Side-chain changes in a nanobody designed against a bacterial monooxygenase

The target was the antibiotic biosynthesis monooxygenase of Actinobacillus delphinicola: MSIVLIATIRAKAEFRDEIKTACEQMVKPSLADRGCEAYRLHLNTKDANEFVFYEVWQDASAIEAHNQSAHFQKFLSEIDGKCESVEIKELALI

The starting nanobody, numbered sequentially along its chain, was: QVQLVESGGSLVQPGGSLRLSCAASGRTFGTLLMGWFRQAPGKEREFVAAIELIGGKTNYADSAKGRFTLSRDNTKNTVYLQMNSLKPDDTAVYYCAASNILTRSIREKAFAYWGQGTQVTVSS

A model of the two together, with the target as the first chain:
């Protein structure tokens, strides 16, 4: 069964443009990761500092491999210390 | 569904040292923060220390600063609390906790997963 993740990244205001760029750069490489079924970046229409990924993965092993990928590790280094918060929710279809 | 198992709680003399471990298992890929809370008899549970699993940044309560060190094993879903210069006031049940939220304000409400606790007693 596919796994749905919602990742919410709230940038510190002074780093907003840098965080936006880092988030945008994740999309194409992540779509190429094995087991990635969807990977979409959104901006909260009422909070310009809030970026949201909608992700669909074939299984948990695909997510684990994505988390070890070079593009994910680069992303982590680029956002470190620059966010007000990060949240990850795992969802199941009901 | 993340399961947390604490170990290392013991009786120790004042000035002694103790290392607590917390192992996380299950679906851990959404976990962003792991840490420790403690509850002394007759008191509310209080924050001790937390580590961000993205980047490894640590946060300590004032009572822990300089005496406690939180670390993680990069190859395991395990965090360690090294407690040095222990005092009787450190006597408590220590709880491991995990969160899918990473925020600047570390609060008990942000933690969705809790261990069963491990007893630390500092006494002569």
């Amino acid at each position: 069964m596919s796994i749905v993740l919602i990742a919410t990244i709230r940038a510190k205001a002074e780093f907003r443009d840098e965080i936006k760029t880092a988030c945008e750069q994740m999309v194409k490489p992540s779509l190429a990761d094995r087991g990635c079924e969807a990977y979409r970046l959104h901006l909260n229409t009422k909070d310009a500092n809030e970026f949201v990924f909608y992700e669909v993965w074939q299984d948990a092993s695909a997510i684990e491999a994505h988390n070890q990928s070079a593009h994910f590790q680069k992303f982590l280094s680029e956002i470190d210390g620059k966010c007000e918060s990060v949240e990850i929710k795992e969802l199941a279809l009901i | 569904q993340v399961q947390l198992v604490e170990s290392g709680g013991s009786l120790v003399q004042p000035g002694g040292s103790l290392r607590l471990s917390c192992a996380a298992s299950g679906r851990t890929f959404g976990t962003l923060l792991m840490g420790w809370f403690r509850q002394a008899p007759g008191k509310e549970r209080e924050f001790v220390a937390a580590i961000e699993l993205i980047g490894g940044k640590t946060n300590y309560a004032d009572s822990a600063k300089g005496r406690f060190t939180l670390s993680r094993d990069n190859t395991k879903n395990t965090v360690y609390l090294q407690m040095n210069s222990l005092k009787p006031d450190d006597t408590a049940v220590y709880y491991c906790a995990a969160s899918n939220i990473l925020t600047r304000s570390i609060r008990e409400k942000a933690f969705a997963y809790w261990g069963q606790g491990t007893q630390v007693t500092v006494s002569s």

All structures and binding effects described here were predicted by computation, and none was measured.

The first variant, Asn100→Gln in the binder's CDR3, was predicted to be strongly deleterious. In the parent, Asn100 had hydrogen-bonded to the backbone of the target's strand residue Ile88 through both its main chain and its side chain. Glutamine offered the same amide one carbon farther out, but the variant could not be placed reliably on the target, leaving the cause uncertain.

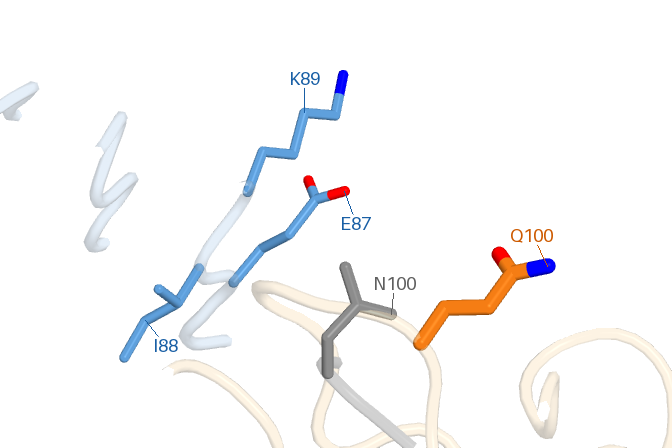
Asn100→Gln, overlaid on the parent's pose near target Glu87, Ile88 and Lys89, with the old side chain gray, the new one orange and target residues blue. These views use one predicted model apiece and draw its polar contacts as dashes; the text follows the consensus of the predictions, so the two can differ.

With Arg27→Tyr in CDR1, predicted affinity fell steeply. The arginine had formed a salt bridge with the target's Glu90, which a neutral phenol could not reproduce. Losing that charge pair was a plausible cause, although no dependable model of the complex emerged.

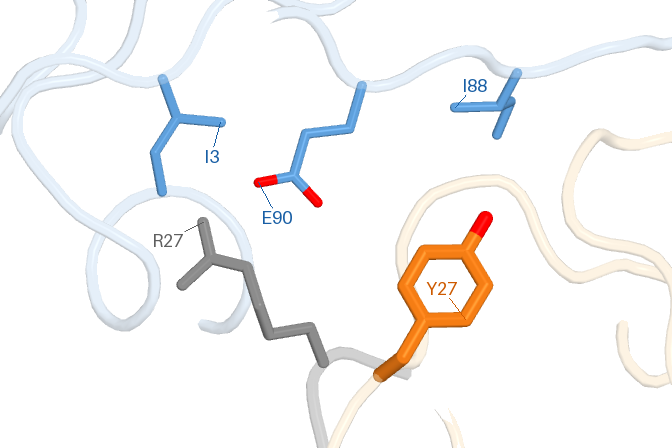
Arg27→Tyr, overlaid on the parent's pose near target Ile3, Ile88 and Glu90.

Phe29→Leu, also in CDR1, was expected to hurt considerably. The ring had lain between the target's strand residues Ile3, Leu5 and Glu90 and its helix residues Ala60 and Ile63. The variant's position on the target was unresolved, but leucine, though hydrophobic, may have been too small to span this largely nonpolar pocket.

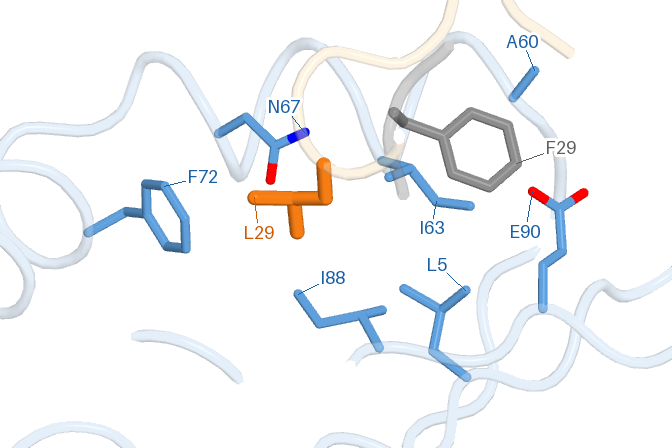
Phe29→Leu with target Leu5, Ala60, Ile63 and Glu90.

Combining Leu32→Val in CDR1 with Thr103→Tyr in CDR3 brought a large fall in predicted affinity. Leu32 had rested against the target strand at Val86, Glu87 and Ile88, while Thr103 had only grazed Glu84 and Ser85. The shorter valine might have lost reach, or the tyrosine might have crowded the strand, but the paired changes and an unreliable model left the question open.

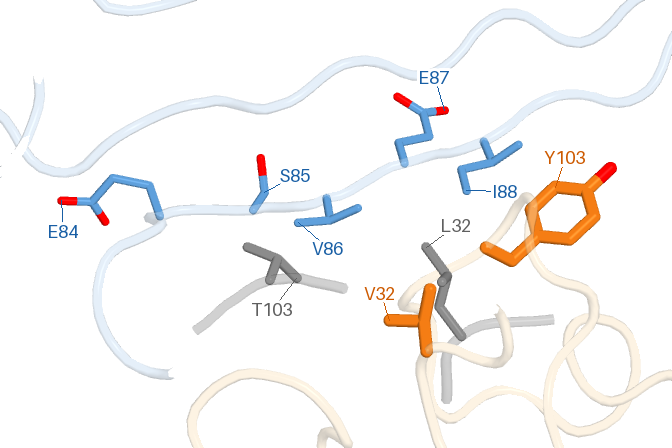
Leu32→Val and Thr103→Tyr beside the target strand from Glu84 to Ile88.

Gly30→Leu in CDR1 was predicted to be strongly beneficial. Glycine had hardly reached the target's Ile88, whereas leucine settled against it, and the binder moved. Its Leu32 gained contact with target Leu76, and its Ile54 with Asn67 and Gln68. In exchange, Phe29 left target Leu5 and Glu90, and Leu32 left Val86. Added nonpolar burial probably contributed, alongside the new seating. This variant became the parent.

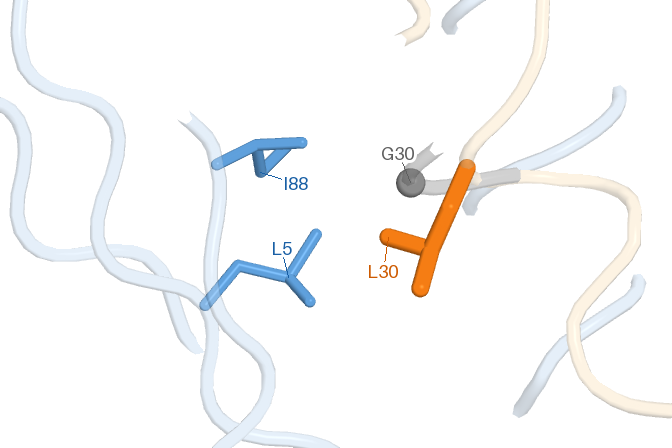
Gly30→Leu with target Leu5 and Ile88.

Leu30→Ile together with Ile54→Asn in CDR2 was expected to hurt badly. Isoleucine, which branches closer to the backbone than leucine, only brushed the target's Ile88. The polar Asn54 likewise made just marginal contact with target Asn67, Gln68 and Gln73, where Ile54 had fitted against the first two. Binder Leu102 gained contact with Ile88, but both changed sites had loosened, and either could have been responsible.

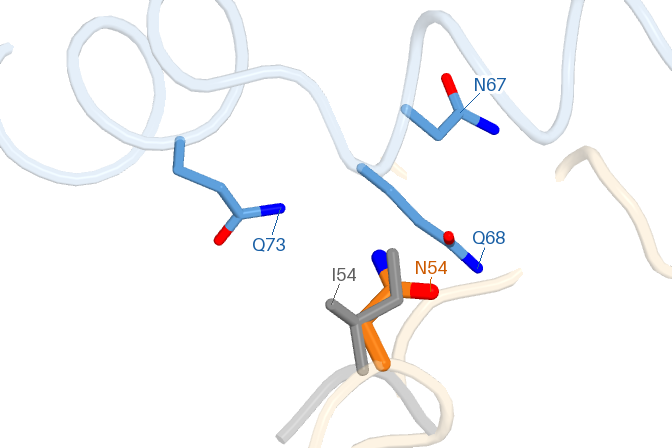
Ile54→Asn with target Asn67, Gln68 and Gln73.

Predicted affinity dropped sharply with Phe29→Lys. In this parent, the ring had touched the target's Ile3, Ala60 and Ile63, and the residue's backbone had hydrogen-bonded to Asn67. The lysine variant gave no trustworthy arrangement. A flexible, charged chain was presumably a poor substitute for a ring among nonpolar neighbors.

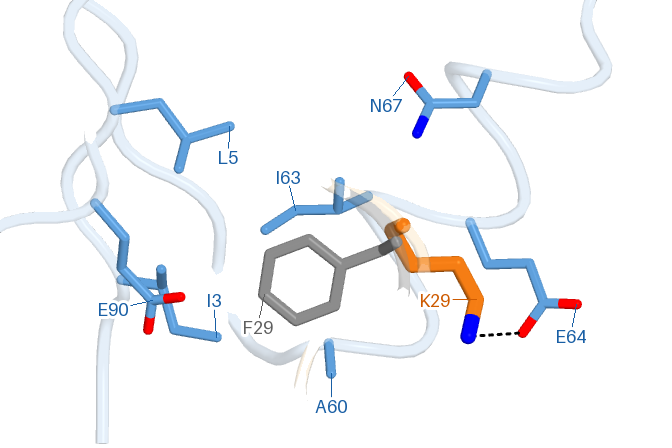
Phe29→Lys with target Ile3, Ala60, Ile63 and Asn67.

Ile101→Pro in CDR3 was predicted to be highly deleterious. Isoleucine had reached the target's Asn67, Phe72 and Ile88, and proline retained only Ile88. Binder Leu32 picked up Phe72, but Phe29 lost target Ile3. The compact proline ring probably covered too little surface, and it may also have constrained the loop next to the binder's Asn100.

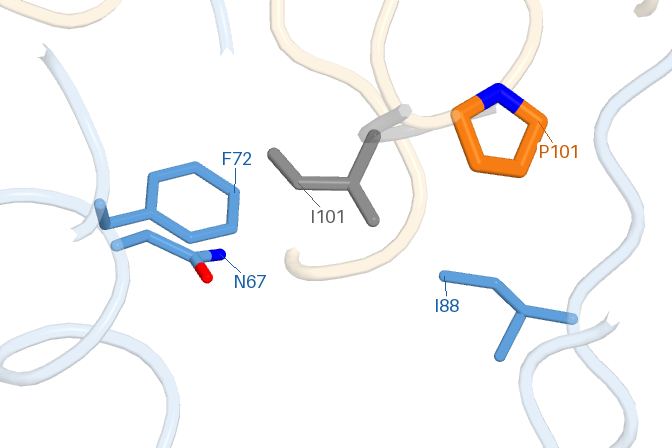
Ile101→Pro with target Asn67, Phe72 and Ile88.

The variant carrying Leu30→Tyr and, in CDR3, Arg104→Ile showed a large loss of predicted affinity. Tyr30 kept the target's Ile88 and added Glu90. Arg104, however, had hydrogen-bonded to target Gln73 and Ser77 and leaned on Leu76, while isoleucine merely skimmed Glu84. The binder also moved: Phe29 regained target Leu5, Leu32 traded Leu76 for Val86 and Glu87, and Ile54 left Asn67 and Gln68. The lost polar contacts may have mattered, but neither change was tested alone.

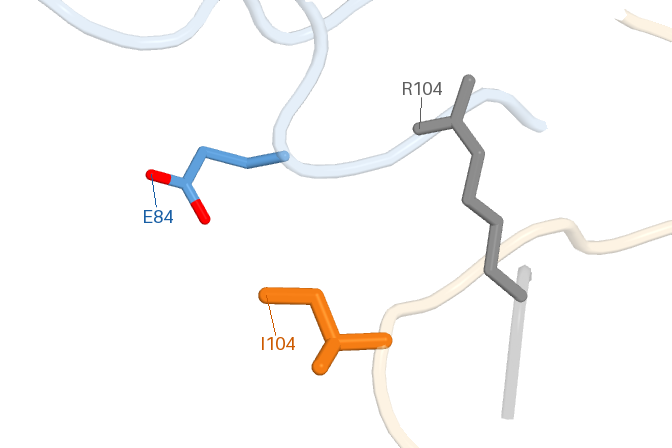
Arg104→Ile near target Glu84, with the parent overlaid on the new pose.

Phe29→Ile was expected to hurt substantially. Isoleucine preserved the contacts with the target's Ala60 and Ile63 and the backbone bond to Asn67, but no longer reached Ile3. Taken with the leucine result, this suggested that greasiness alone was insufficient and that the pocket called for the length and breadth of a ring.

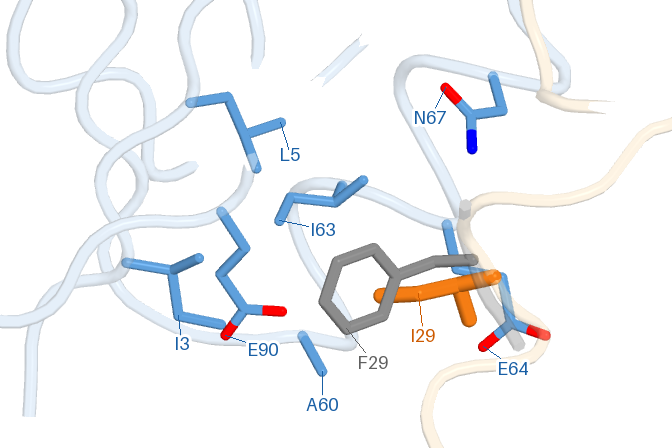
Phe29→Ile with target Ile3, Ala60, Ile63 and Asn67.

Gly55→Arg in CDR2 was expected to help. Glycine had made no lasting contact, whereas arginine lay along the target's helix residue Leu76 and formed a salt bridge with Asp80 in a loop. Its hydrocarbon stem and charged tip appeared to suit these two neighbors. As the binder resettled, Phe29 recovered target Leu5 and Glu90 but lost its backbone bond to Asn67, Leu30 moved from Ile88 to Lys89, and Leu32 left Leu76. The variant replaced the parent.

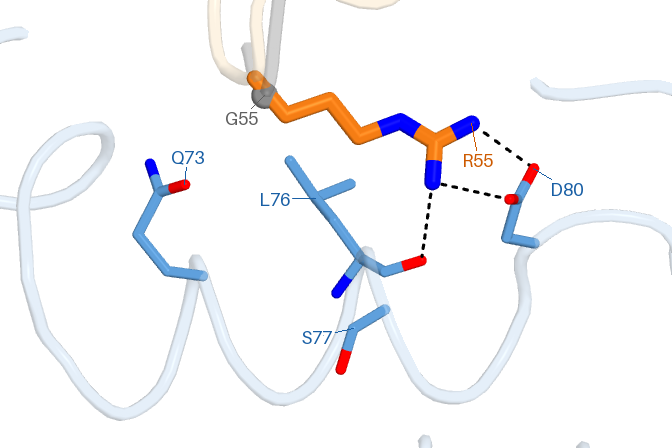
Gly55→Arg near target Leu76 and Asp80, with the parent overlaid on the new pose.

With Arg55→Tyr, predicted affinity fell. Tyrosine still lay against the target's Leu76 and Asp80 and added a hydrogen bond to the Leu76 backbone, but the salt bridge was gone. Elsewhere, binder Leu30 gained target Ile88 and Leu32 gained Glu87, while Phe29 lost Ala60 and Ile54 lost Asn67 and Phe72. Since both side chains covered the same neighbors, arginine's charge was the likely source of its advantage.

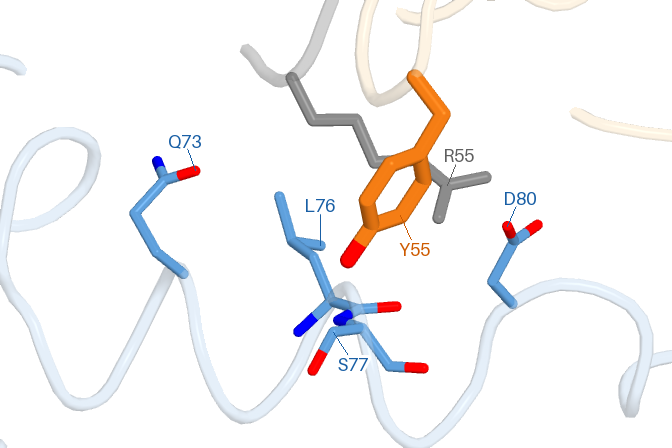
Arg55→Tyr with target Leu76 and Asp80.

The pairing of Phe29→Tyr with Thr103→Ser was predicted to be beneficial. Tyrosine kept all of the ring's contacts, with the target's Ile3, Leu5, Ala60, Ile63 and Glu90, and added a hydrogen bond to Glu90. Serine sat closely against target Ser85, which threonine had only grazed, and binder Arg104 gained a main-chain hydrogen bond with the backbone of Glu84. The new hydroxyl may have satisfied the pocket's polar edge, and the smaller serine may have let CDR3 approach the strand, but their shares could not be separated. Both changes were carried into the new parent.

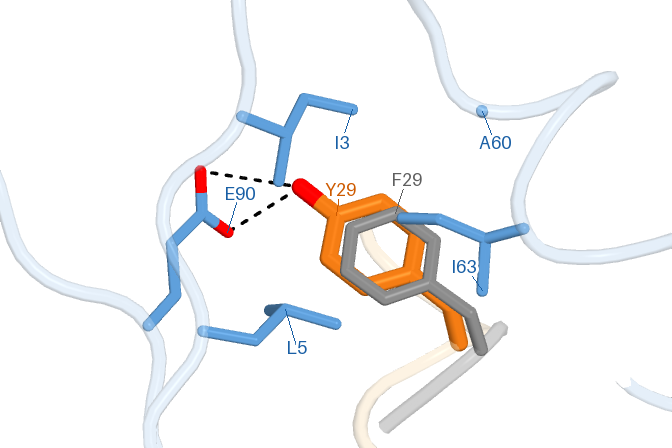
Phe29→Tyr with target Ile3, Leu5, Ala60, Ile63 and Glu90.

Asn100→Gln, tried again on this parent, was predicted to be deleterious, though less severely than before. Glutamine maintained both hydrogen bonds to the backbone of the target's Ile88 but lost the close packing that asparagine had made with that residue. The longer chain apparently could supply the bond without fitting as snugly.

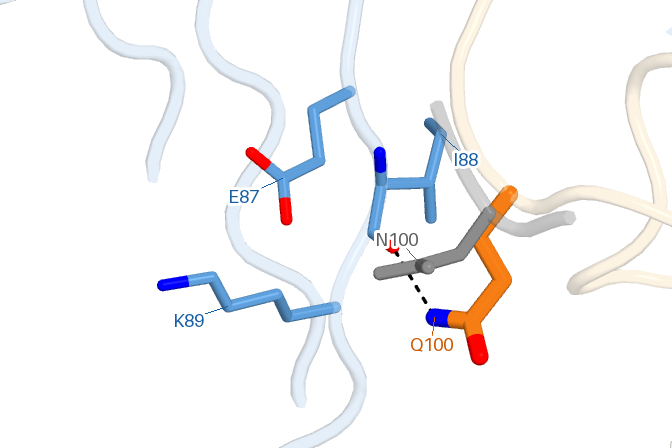
Asn100→Gln with target Glu87, Ile88 and Lys89.

Predicted affinity fell a long way when Asn100→Asp was combined with Arg104→Ile. Aspartate kept only the main-chain bond to the target's Ile88, losing the side-chain bond and the packing. Isoleucine gave up arginine's contact with target Lys12 and both its salt bridge and its backbone bond with Glu84, which it now scarcely reached. The binder's Glu52 also came near the like-charged target Asp80. Any of these differences could have contributed.

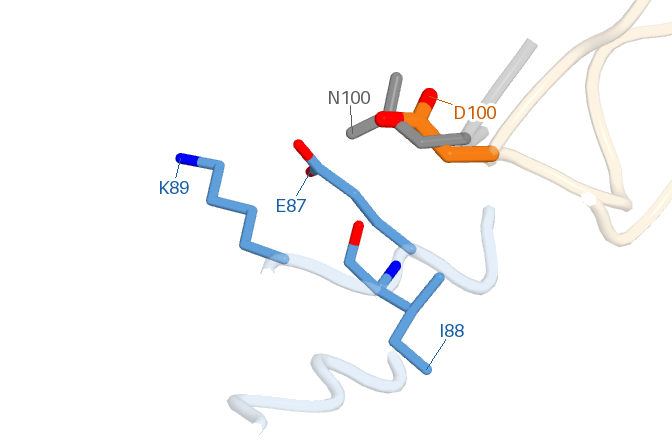
Asn100→Asp with target Glu87, Ile88 and Lys89.

Tyr29→Ile was expected to hurt greatly. Tyrosine had filled the pocket formed by the target's Ile3, Leu5, Ala60 and Ile63 and had hydrogen-bonded to Glu90. Isoleucine had neither ring nor hydroxyl, and the complex could not be modelled with confidence. The result was consistent with a need for an aromatic side chain here.

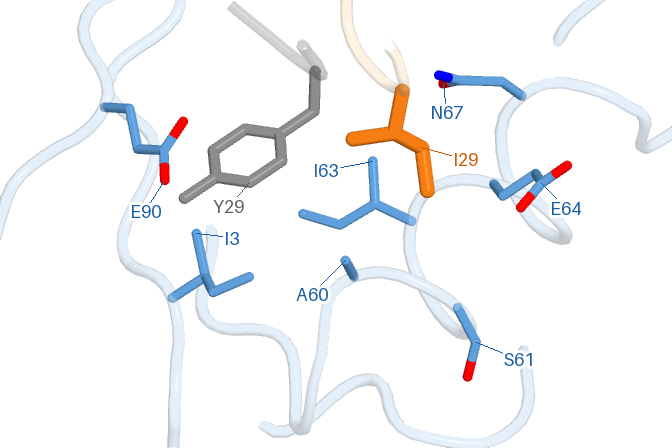
Tyr29→Ile with target Ile3, Ala60, Ile63 and Glu90.

Asn100→Asp on its own was predicted to be strongly deleterious. The main-chain bond to the target's Ile88 survived, but the side-chain bond and the packing disappeared. Aspartate matches asparagine in size but cannot donate a hydrogen bond when ionized, and its charge may have been unwelcome near the target's Glu87. This change sufficed for a large predicted loss, so the earlier double variant said little about Arg104 itself.

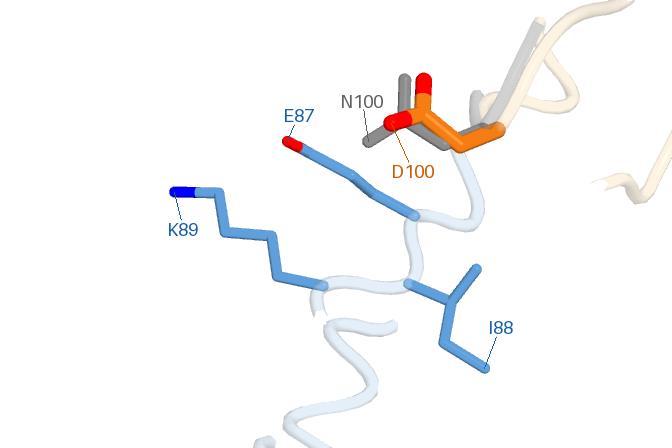
Asn100→Asp with target Glu87, Ile88 and Lys89.

The best design carried Phe29→Tyr, Gly30→Leu, Gly55→Arg and Thr103→Ser. It was predicted to bind far better than the starting nanobody, and its interface was modelled with confidence. Its sequence was: QVQLVESGGSLVQPGGSLRLSCAASGRTYLTLLMGWFRQAPGKEREFVAAIELIRGKTNYADSAKGRFTLSRDNTKNTVYLQMNSLKPDDTAVYYCAASNILSRSIREKAFAYWGQGTQVTVSS

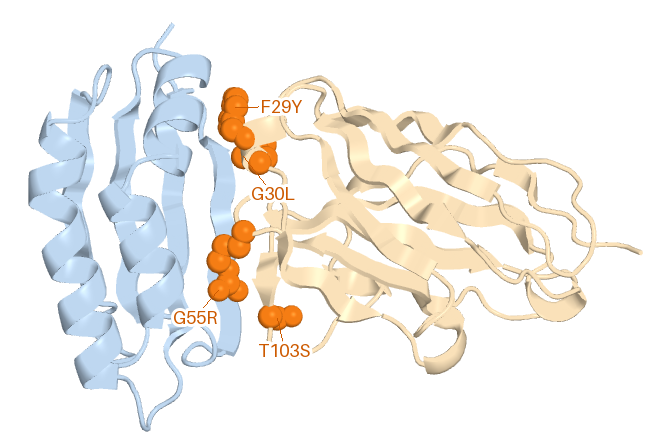
The final complex, with the target pale blue, the binder pale orange and the side chains that differ from the start as orange spheres.

Overall, the predictions favored a binder that paired with the target's strand and filled the pocket beside it. Binder residues 100, 102 and 104 made backbone hydrogen bonds with target Ile88, Val86 and Glu84. Asparagine was preferred at 100, probably as a short hydrogen-bond donor, over both glutamine and aspartate. Position 29 favored an aromatic ring among target Ile3, Leu5, Ala60 and Ile63, while leucine, isoleucine and lysine all fared much worse. Tyrosine there and a small serine at 103 were supported only as a pair.

Around this core, the predictions favored leucine over glycine at binder position 30 and isoleucine over proline at 101. They also favored arginine at 27 and 55, facing target Glu90 and Asp80, and argued against replacing either with neutral tyrosine. Binder Lys57 formed a further, untested salt bridge with Asp80. Leu32, Ile54 and Arg104 were changed only in combinations, so the case for keeping them was weaker, resting mainly on their modelled contacts: Leu32 with target Val86 and Ile88, Ile54 with Asn67, Phe72 and Leu76, and Arg104 with Lys12 and Glu84.